# Shaping a minibinder for a Reelin domain-containing protein

How can a small protein hold a site that mixes oily and polar groups across loops and strands? Covering hydrophobic surface pays, but polar atoms stripped of water need new partners. This is the problem posed to a 63-residue minibinder by a Reelin domain-containing protein from *Meganyctiphanes norvegica*. Every structure here, and every gain or loss, is computed rather than measured.

Target: MWIPVSVLSWALVVGMASAHSTGAPAIACSDMTPLHGVDPQPPPSPYSLTYSEIGTGYNVVLEAAGGDSFKGFFIQAREPGTSNLIGAFNFDSSDIQYVDCSGGTNNAVTHTSSSEKTKIEVTWEPSIGFTGEAVFTASVVRAKTEFWVRQESDVIIIQS

Starting binder: QTKREEFEEYALNEELKEELLEYYKENTGIEVDWDNSSDEEIEEFFDWMKENGFAFLMSFLDQ

Structure prediction before any mutation:
Amino acid sequence: MWIPVSVLSWALVVGMASAHSTGAPAIACSDMTPLHGVDPQPPPSPYSLTYSEIGTGYNVVLEAAGGDSFKGFFIQAREPGTSNLIGAFNFDSSDIQYVDCSGGTNNAVTHTSSSEKTKIEVTWEPSIGFTGEAVFTASVVRAKTEFWVRQESDVIIIQS
Amino acid sequence: QTKREEFEEYALNEELKEELLEYYKENTGIEVDWDNSSDEEIEEFFDWMKENGFAFLMSFLDQ
Repeated sequence: MWIPVSVLSWALVVGMASAHSTGAPAIACSDMTPLHGVDPQPPPSPYSLTYSEIGTGYNVVLEAAGGDSFKGFFIQAREPGTSNLIGAFNFDSSDIQYVDCSGGTNNAVTHTSSSEKTKIEVTWEPSIGFTGEAVFTASVVRAKTEFWVRQESDVIIIQS
Repeated sequence: QTKREEFEEYALNEELKEELLEYYKENTGIEVDWDNSSDEEIEEFFDWMKENGFAFLMSFLDQ
């Protein structure tokens, strides 16, 4: 029995899709660190990362104190102590775009421009059937040499 | 300072550069030969990357 060439072509396409499906480089997604050539600022971050329940998901807010601002951000939801991303974000703002990390879809968000920002608001839904702990994780850029990486919200307990 | 020179100064990682160029080629069909491409071609690469989810990684290019 001959294996049709089209079947082999499908297998090759699927293999190439795995390279594409990782999206952003793994180091960018796991480290959440911009290419600024200097160390991040020491904790604590001056920015607030909080959440509140809304329906089956969460409203997530990254916010600067009065008189402060930021130019860039990168936000994920992770299992605590890991680089395992969970769930998906949604938003209604031209200041925000998706990053597809670790072969997922809509599982991280970043800025669209370096304009000064004081508040970023997104919604997040846990993965269908997920039960466990989650934490929002953000890196924030005030300036080229002034940024904080992987600050965390309070831990969320997700019951399916 | 060109965007090529800024990337080389700040990123310091040839493997990351090769991965980003391959990602760009996979999504646009455009192959960038880093050492021989014009500054305009390099700028188009970075602009596309920033608009396609890499704005945070590339925030060093924002003045």

Each variant is built from, and compared with, the parent sequence, meaning the best design so far.

## L16->E

Binder L16, in helix 2, rests against target L35. Is L16->E likely to strengthen binding?

No, it is predicted to weaken binding greatly, and no reliable pose emerges. Replacing a hydrophobic contact with a charge may be costly when nothing else compensates.

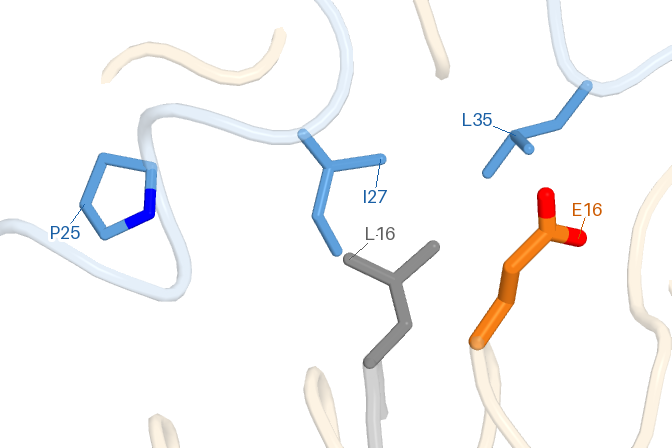
L16->E near target P25, I27 and L35, with the old side chain gray, the new one orange and target residues blue. Throughout, dashed lines are the polar contacts of just the one model drawn; the text follows the consensus of the predictions, so the two can differ.

## A11->N, E26->K and S59->A

In the binder's loops, A11 touches target L35 and S59 hydrogen-bonds to target H36, while E26 in helix 2 grazes target H20. Is this variant an improvement or a regression?

A large predicted regression, without a convincing placement. Alanine cannot make serine's side-chain hydrogen bond, but any of the changes could be responsible.

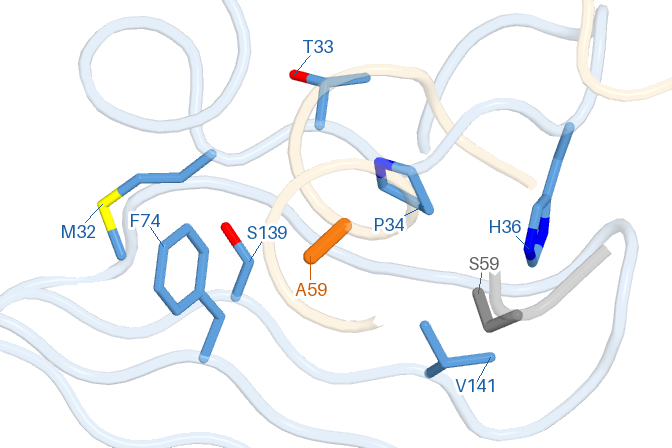
S59->A, overlaid on the parent pose near target P34, H36 and V141.

## E51->K and Q63->I

Binder E51, in helix 3, brushes target Q97, and the terminal Q63 scarcely reaches target K71 and K144. True or false: these changes strengthen binding?

True, predicted binding improves, and both are kept. K51 remains marginal, whereas I63 nestles against target K71, S114, V141 and A143, and binder D62 gains a backbone hydrogen bond to S114. The added hydrophobic packing is a plausible cause, though it is not tested alone.

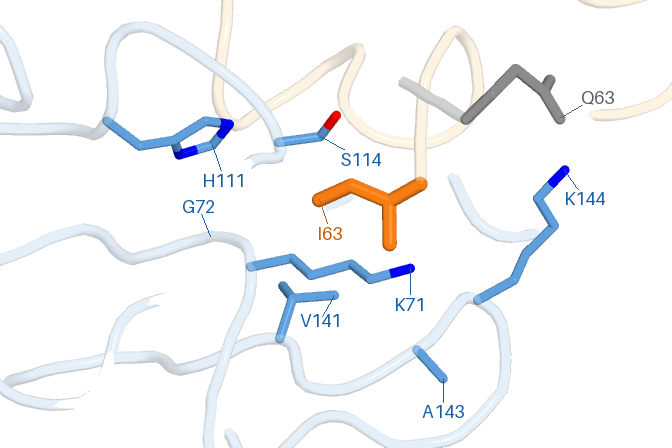
Q63->I in the new pose, beside target K71, S114, V141 and A143.

## L20->E, K51->D and F60->Y

The binder's helical L20 and K51 skim target A24 and Q97, respectively. Its loop residue F60 covers target L35 and makes backbone hydrogen bonds to H36 and K144. If we change all three, should we expect improvement?

No, expect a steep decline, with no dependable pose. New charges or a hydroxyl near oily surface may be unfavorable, but their effects cannot be separated.

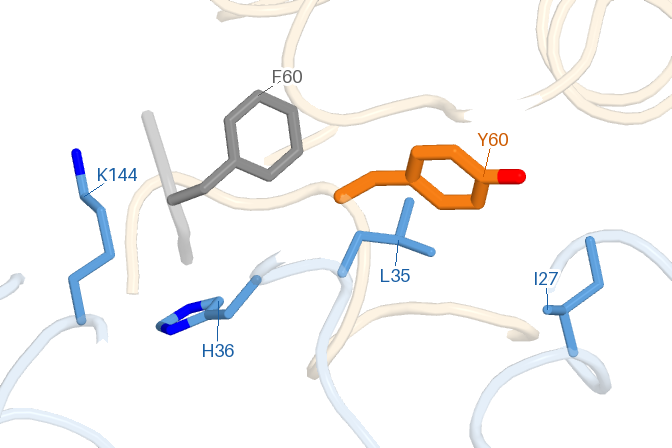
F60->Y, overlaid on the parent pose near target L35, H36 and K144.

## Y10->Q, K51->Q and A55->T

Binder Y10, in helix 1, leans on target H36 and K144, K51 just reaches target Q97, and loop residue A55 meets target H111. Are these changes likely to strengthen binding?

No, predicted binding is much weaker, and the placement becomes uncertain. Losing the aromatic ring or crowding H111 with a branched threonine could each contribute.

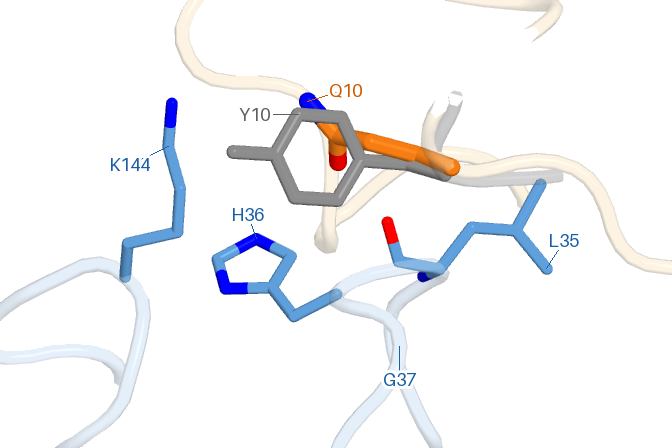
Y10->Q, overlaid on the parent pose near target H36 and K144.

## F56->Q

Binder loop residue F56 sits among target M32, T33, P34, F73, F74, H111, S139 and V141. Is glutamine here an improvement or a regression?

A severe predicted regression, leaving no trustworthy pose. A flexible, polar amide probably cannot replace a broad ring in this largely hydrophobic pocket.

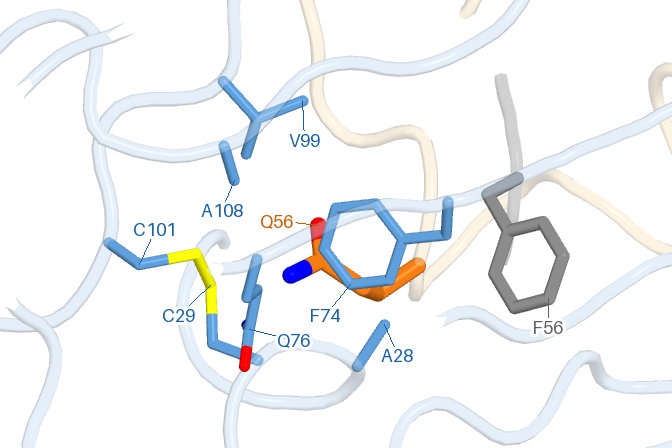
F56->Q, overlaid on the parent pose with target A28, F74 and V99.

## M58->L

Binder loop residue M58 has no lasting target contact. True or false: M58->L strengthens binding?

True, modelled binding improves, and L58 joins the parent sequence. It only grazes target L35. Elsewhere, binder E19 gains contact with target G23 and a hydrogen bond to the A24 backbone, while binder Y10, A55 and D62 lose some packing. These contacts do not clearly explain the gain.

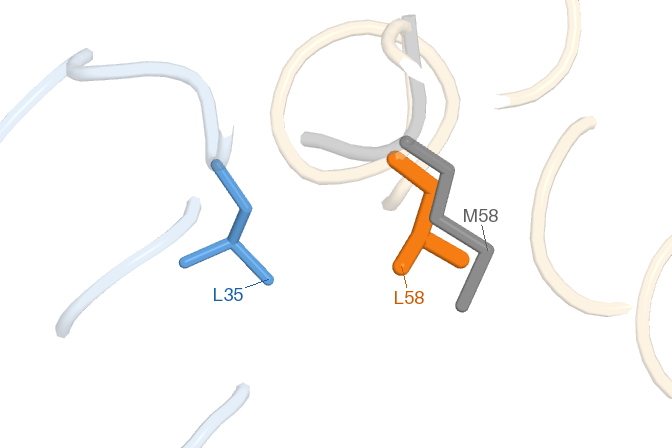
M58->L beside target L35.

## Y10->R, L12->V and L16->E

Binder Y10 now touches target K144, L16 lies against target L35, and loop residue L12 has no steady partner. Should we expect these changes to improve the binder?

Yes, improvement is expected, and all three carry forward. R10 lies along target L35 and H36 and hydrogen-bonds to the L35 backbone, despite the nearby positive charge of target K144. V12 meets target I27 and L35, and E16 meets I27. Binder E19 and Y23 also gain packing along target G23 to P25.

L16->E fares badly alone, so context evidently matters. Perhaps R10 and V12 take over the covering of L35.

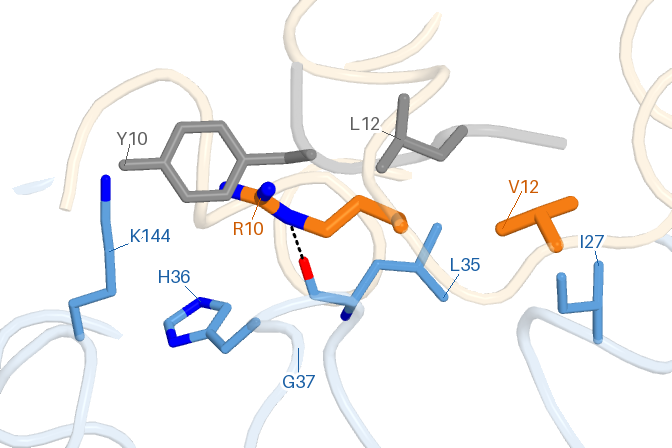
Y10->R and L12->V near target I27, L35, H36 and K144.

## F56->I

Binder F56 still occupies the pocket that includes target P34, F73, F74, H111 and V141. Is isoleucine likely to strengthen binding?

No, binding is predicted to fall sharply, with no reliable pose. As glutamine also fares poorly, the pocket seems to need the ring's size and flat shape as well as its oiliness.

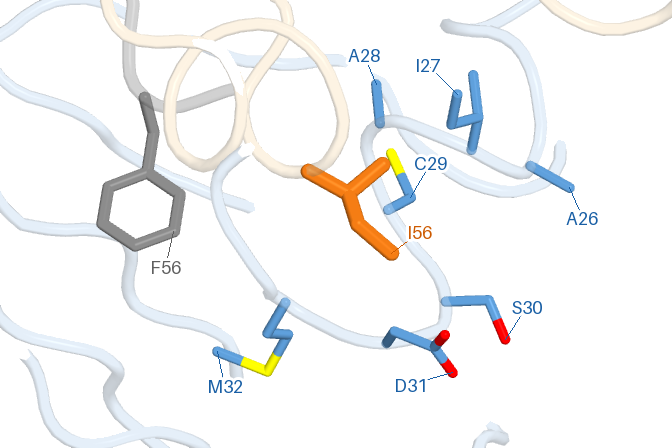
F56->I, overlaid on the parent pose with target I27, A28 and M32.

## E19->F

Binder E19, in helix 2, sits against target P25. Is E19->F an improvement or a regression?

A large computed regression. F19 finds no steady partner, binder R10 loses its hold on target L35, and V12 leaves target I27. The bulky ring may shift how the helices sit.

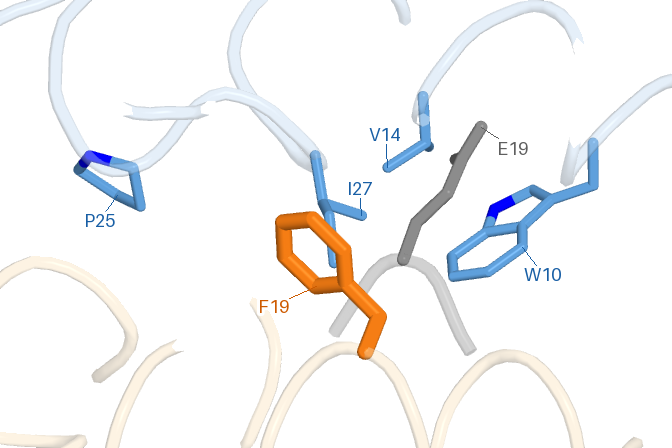
E19->F with target P25 and I27.

## R10->H

Binder R10 contacts target L35 and H36 and hydrogen-bonds to the L35 backbone. True or false: histidine here strengthens binding?

False; predicted binding gets much weaker. H10 keeps the packing but loses the hydrogen bond, and binder V12, E19 and Y23 shed contacts too. Histidine probably lacks the reach of arginine.

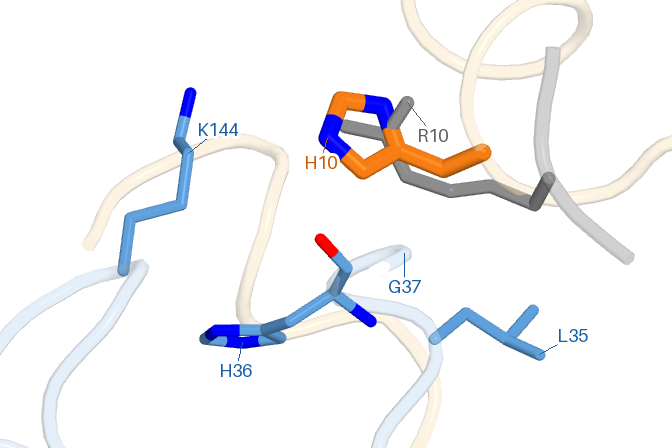
R10->H near target L35, H36 and K144.

## I63->F

Binder I63 tucks against target K71, S114, V141 and A143. If we introduce phenylalanine, should we expect improvement?

No, expect a large decline. F63 makes no lasting contact, and neighboring D62 loses its backbone hydrogen bond to target S114. This patch apparently fits a compact, branched side chain better than a ring.

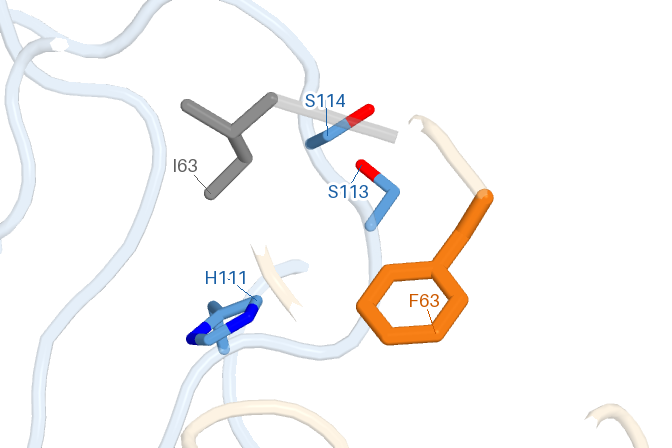
I63->F in the new pose, with target H111, S113 and S114.

## E6->M, A11->G and E43->D

Binder E6, in helix 1, forms a salt bridge with target K144. Loop residue A11 and helix 3 residue E43 have no stable target contacts. Are these changes likely to strengthen binding?

Yes, stronger binding is predicted, and this becomes the parent sequence. The salt bridge disappears, and none of the new residues steadily touches the target. Binder R10 moves its hydrogen bond to the backbone of target H36 while losing its packing there, and binder N52 adds a backbone hydrogen bond to target Q97. The benefit may be indirect, and its source is unclear.

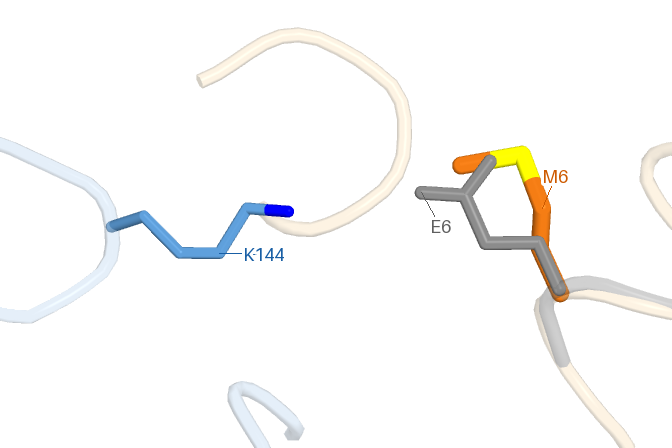
E6->M with target K144.

## R10->Q and E16->L

Binder R10 touches target L35 and bonds to the H36 backbone, while E16 meets target I27. Is this pair an improvement or a regression?

A predicted regression. L16 reaches both I27 and L35, but Q10 only skims the target, and binder V12, E19 and L20 lose packing. Losing arginine may outweigh the restored leucine contact, in line with R10->H.

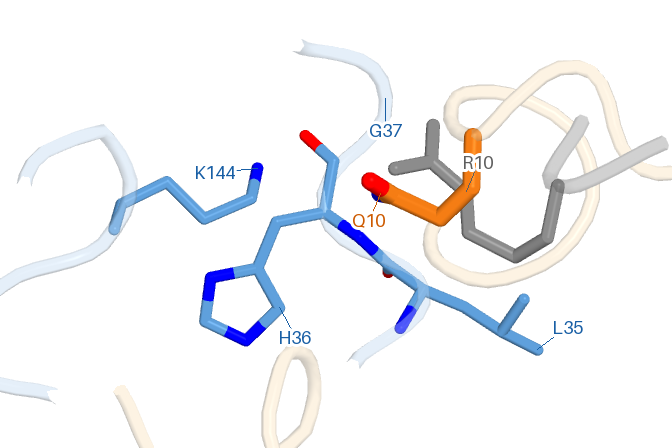
R10->Q near target L35, H36, G37 and K144.

## Y23->F, S59->I and I63->Q

Binder Y23, in helix 2, covers target T22 to P25. S59 hydrogen-bonds to target H36, and I63 meets target H36, K71, S114, V141 and A143. True or false: these changes strengthen binding?

False; modelled binding is far weaker. F23 keeps most of its contacts. I59 trades the hydrogen bond for much of I63's former patch, while Q63 rests only on target K144. The rearranged tail is a plausible cause, though no change is isolated.

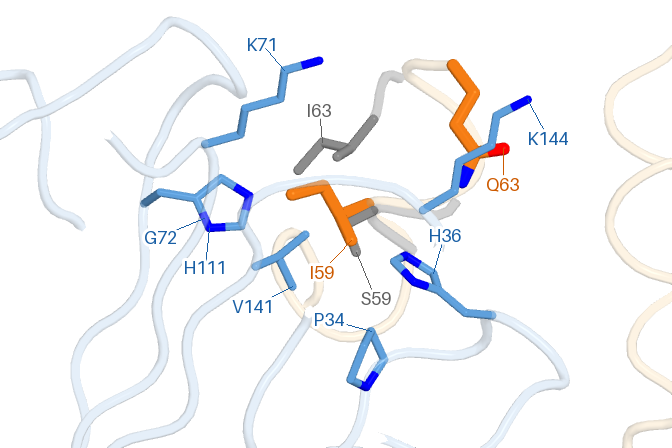
S59->I and I63->Q near target H36, K71, V141 and K144.

## F54->L and F56->I

Binder loop residue F54 lies over target A24, P25 and A28, while F56 fills its pocket by target F73 and F74. Should we expect aliphatic replacements to improve the binder?

No, expect a major decline, without a credible pose. F56->I is similarly damaging alone, so the effect of F54->L remains unknown.

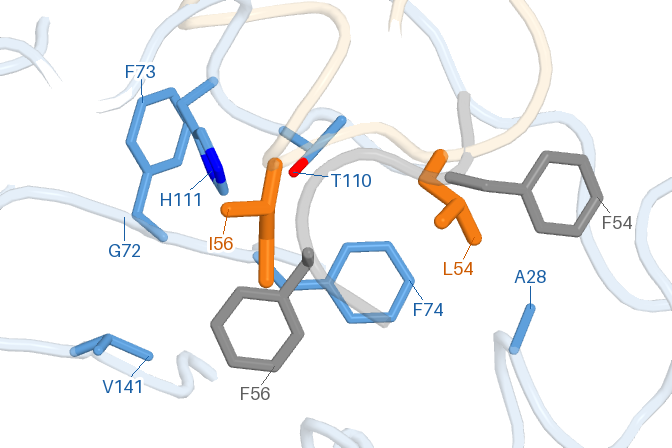
F54->L and F56->I, overlaid on the parent pose near target A28, F73, F74 and H111.

## What the predictions favor

The best design is the variant that adds E6->M, A11->G and E43->D, inheriting Y10->R, L12->V, L16->E, E51->K, M58->L and Q63->I. It is predicted to bind far better than the starting binder, with a confidently modelled interface.

Final binder: QTKREMFEERGVNEEEKEELLEYYKENTGIEVDWDNSSDEEIDEFFDWMKKNGFAFLLSFLDI

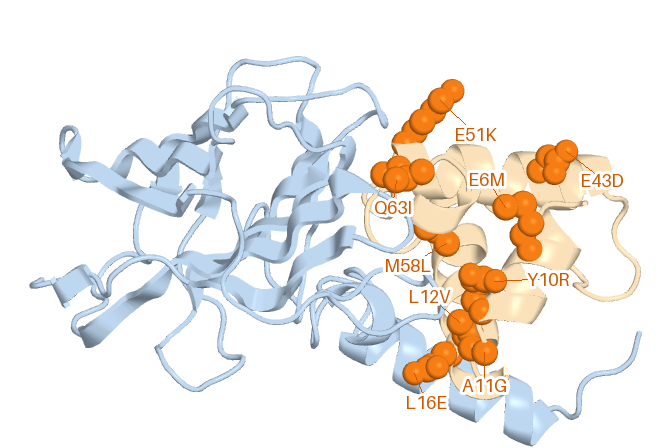
The final complex, with the target pale blue, the binder pale orange and the changed side chains as orange spheres.

The predictions favor an interface centered on the binder's C-terminal loop, with an aromatic F56 in the pocket by target F73 and F74 and a branched, hydrophobic I63 beside target V141 and A143. Binder F54, L57 and F60 add nonpolar packing, and the small, polar S59 bonds to target H36, though none of these four is tested alone. Backbone hydrogen bonds reach target L35, H36, Q97, H111 and S114.

On the binder's helical side, they favor a long hydrogen-bond donor, R10, at target L35 and H36, with V12, E19 and Y23 packing nearby. Leucine is preferred to methionine at 58, for unclear reasons.

The changes to avoid are removing the ring at 56, introducing phenylalanine at 19 or 63, shortening R10, and placing glutamate at 16 without accompanying changes such as those at 10 and 12.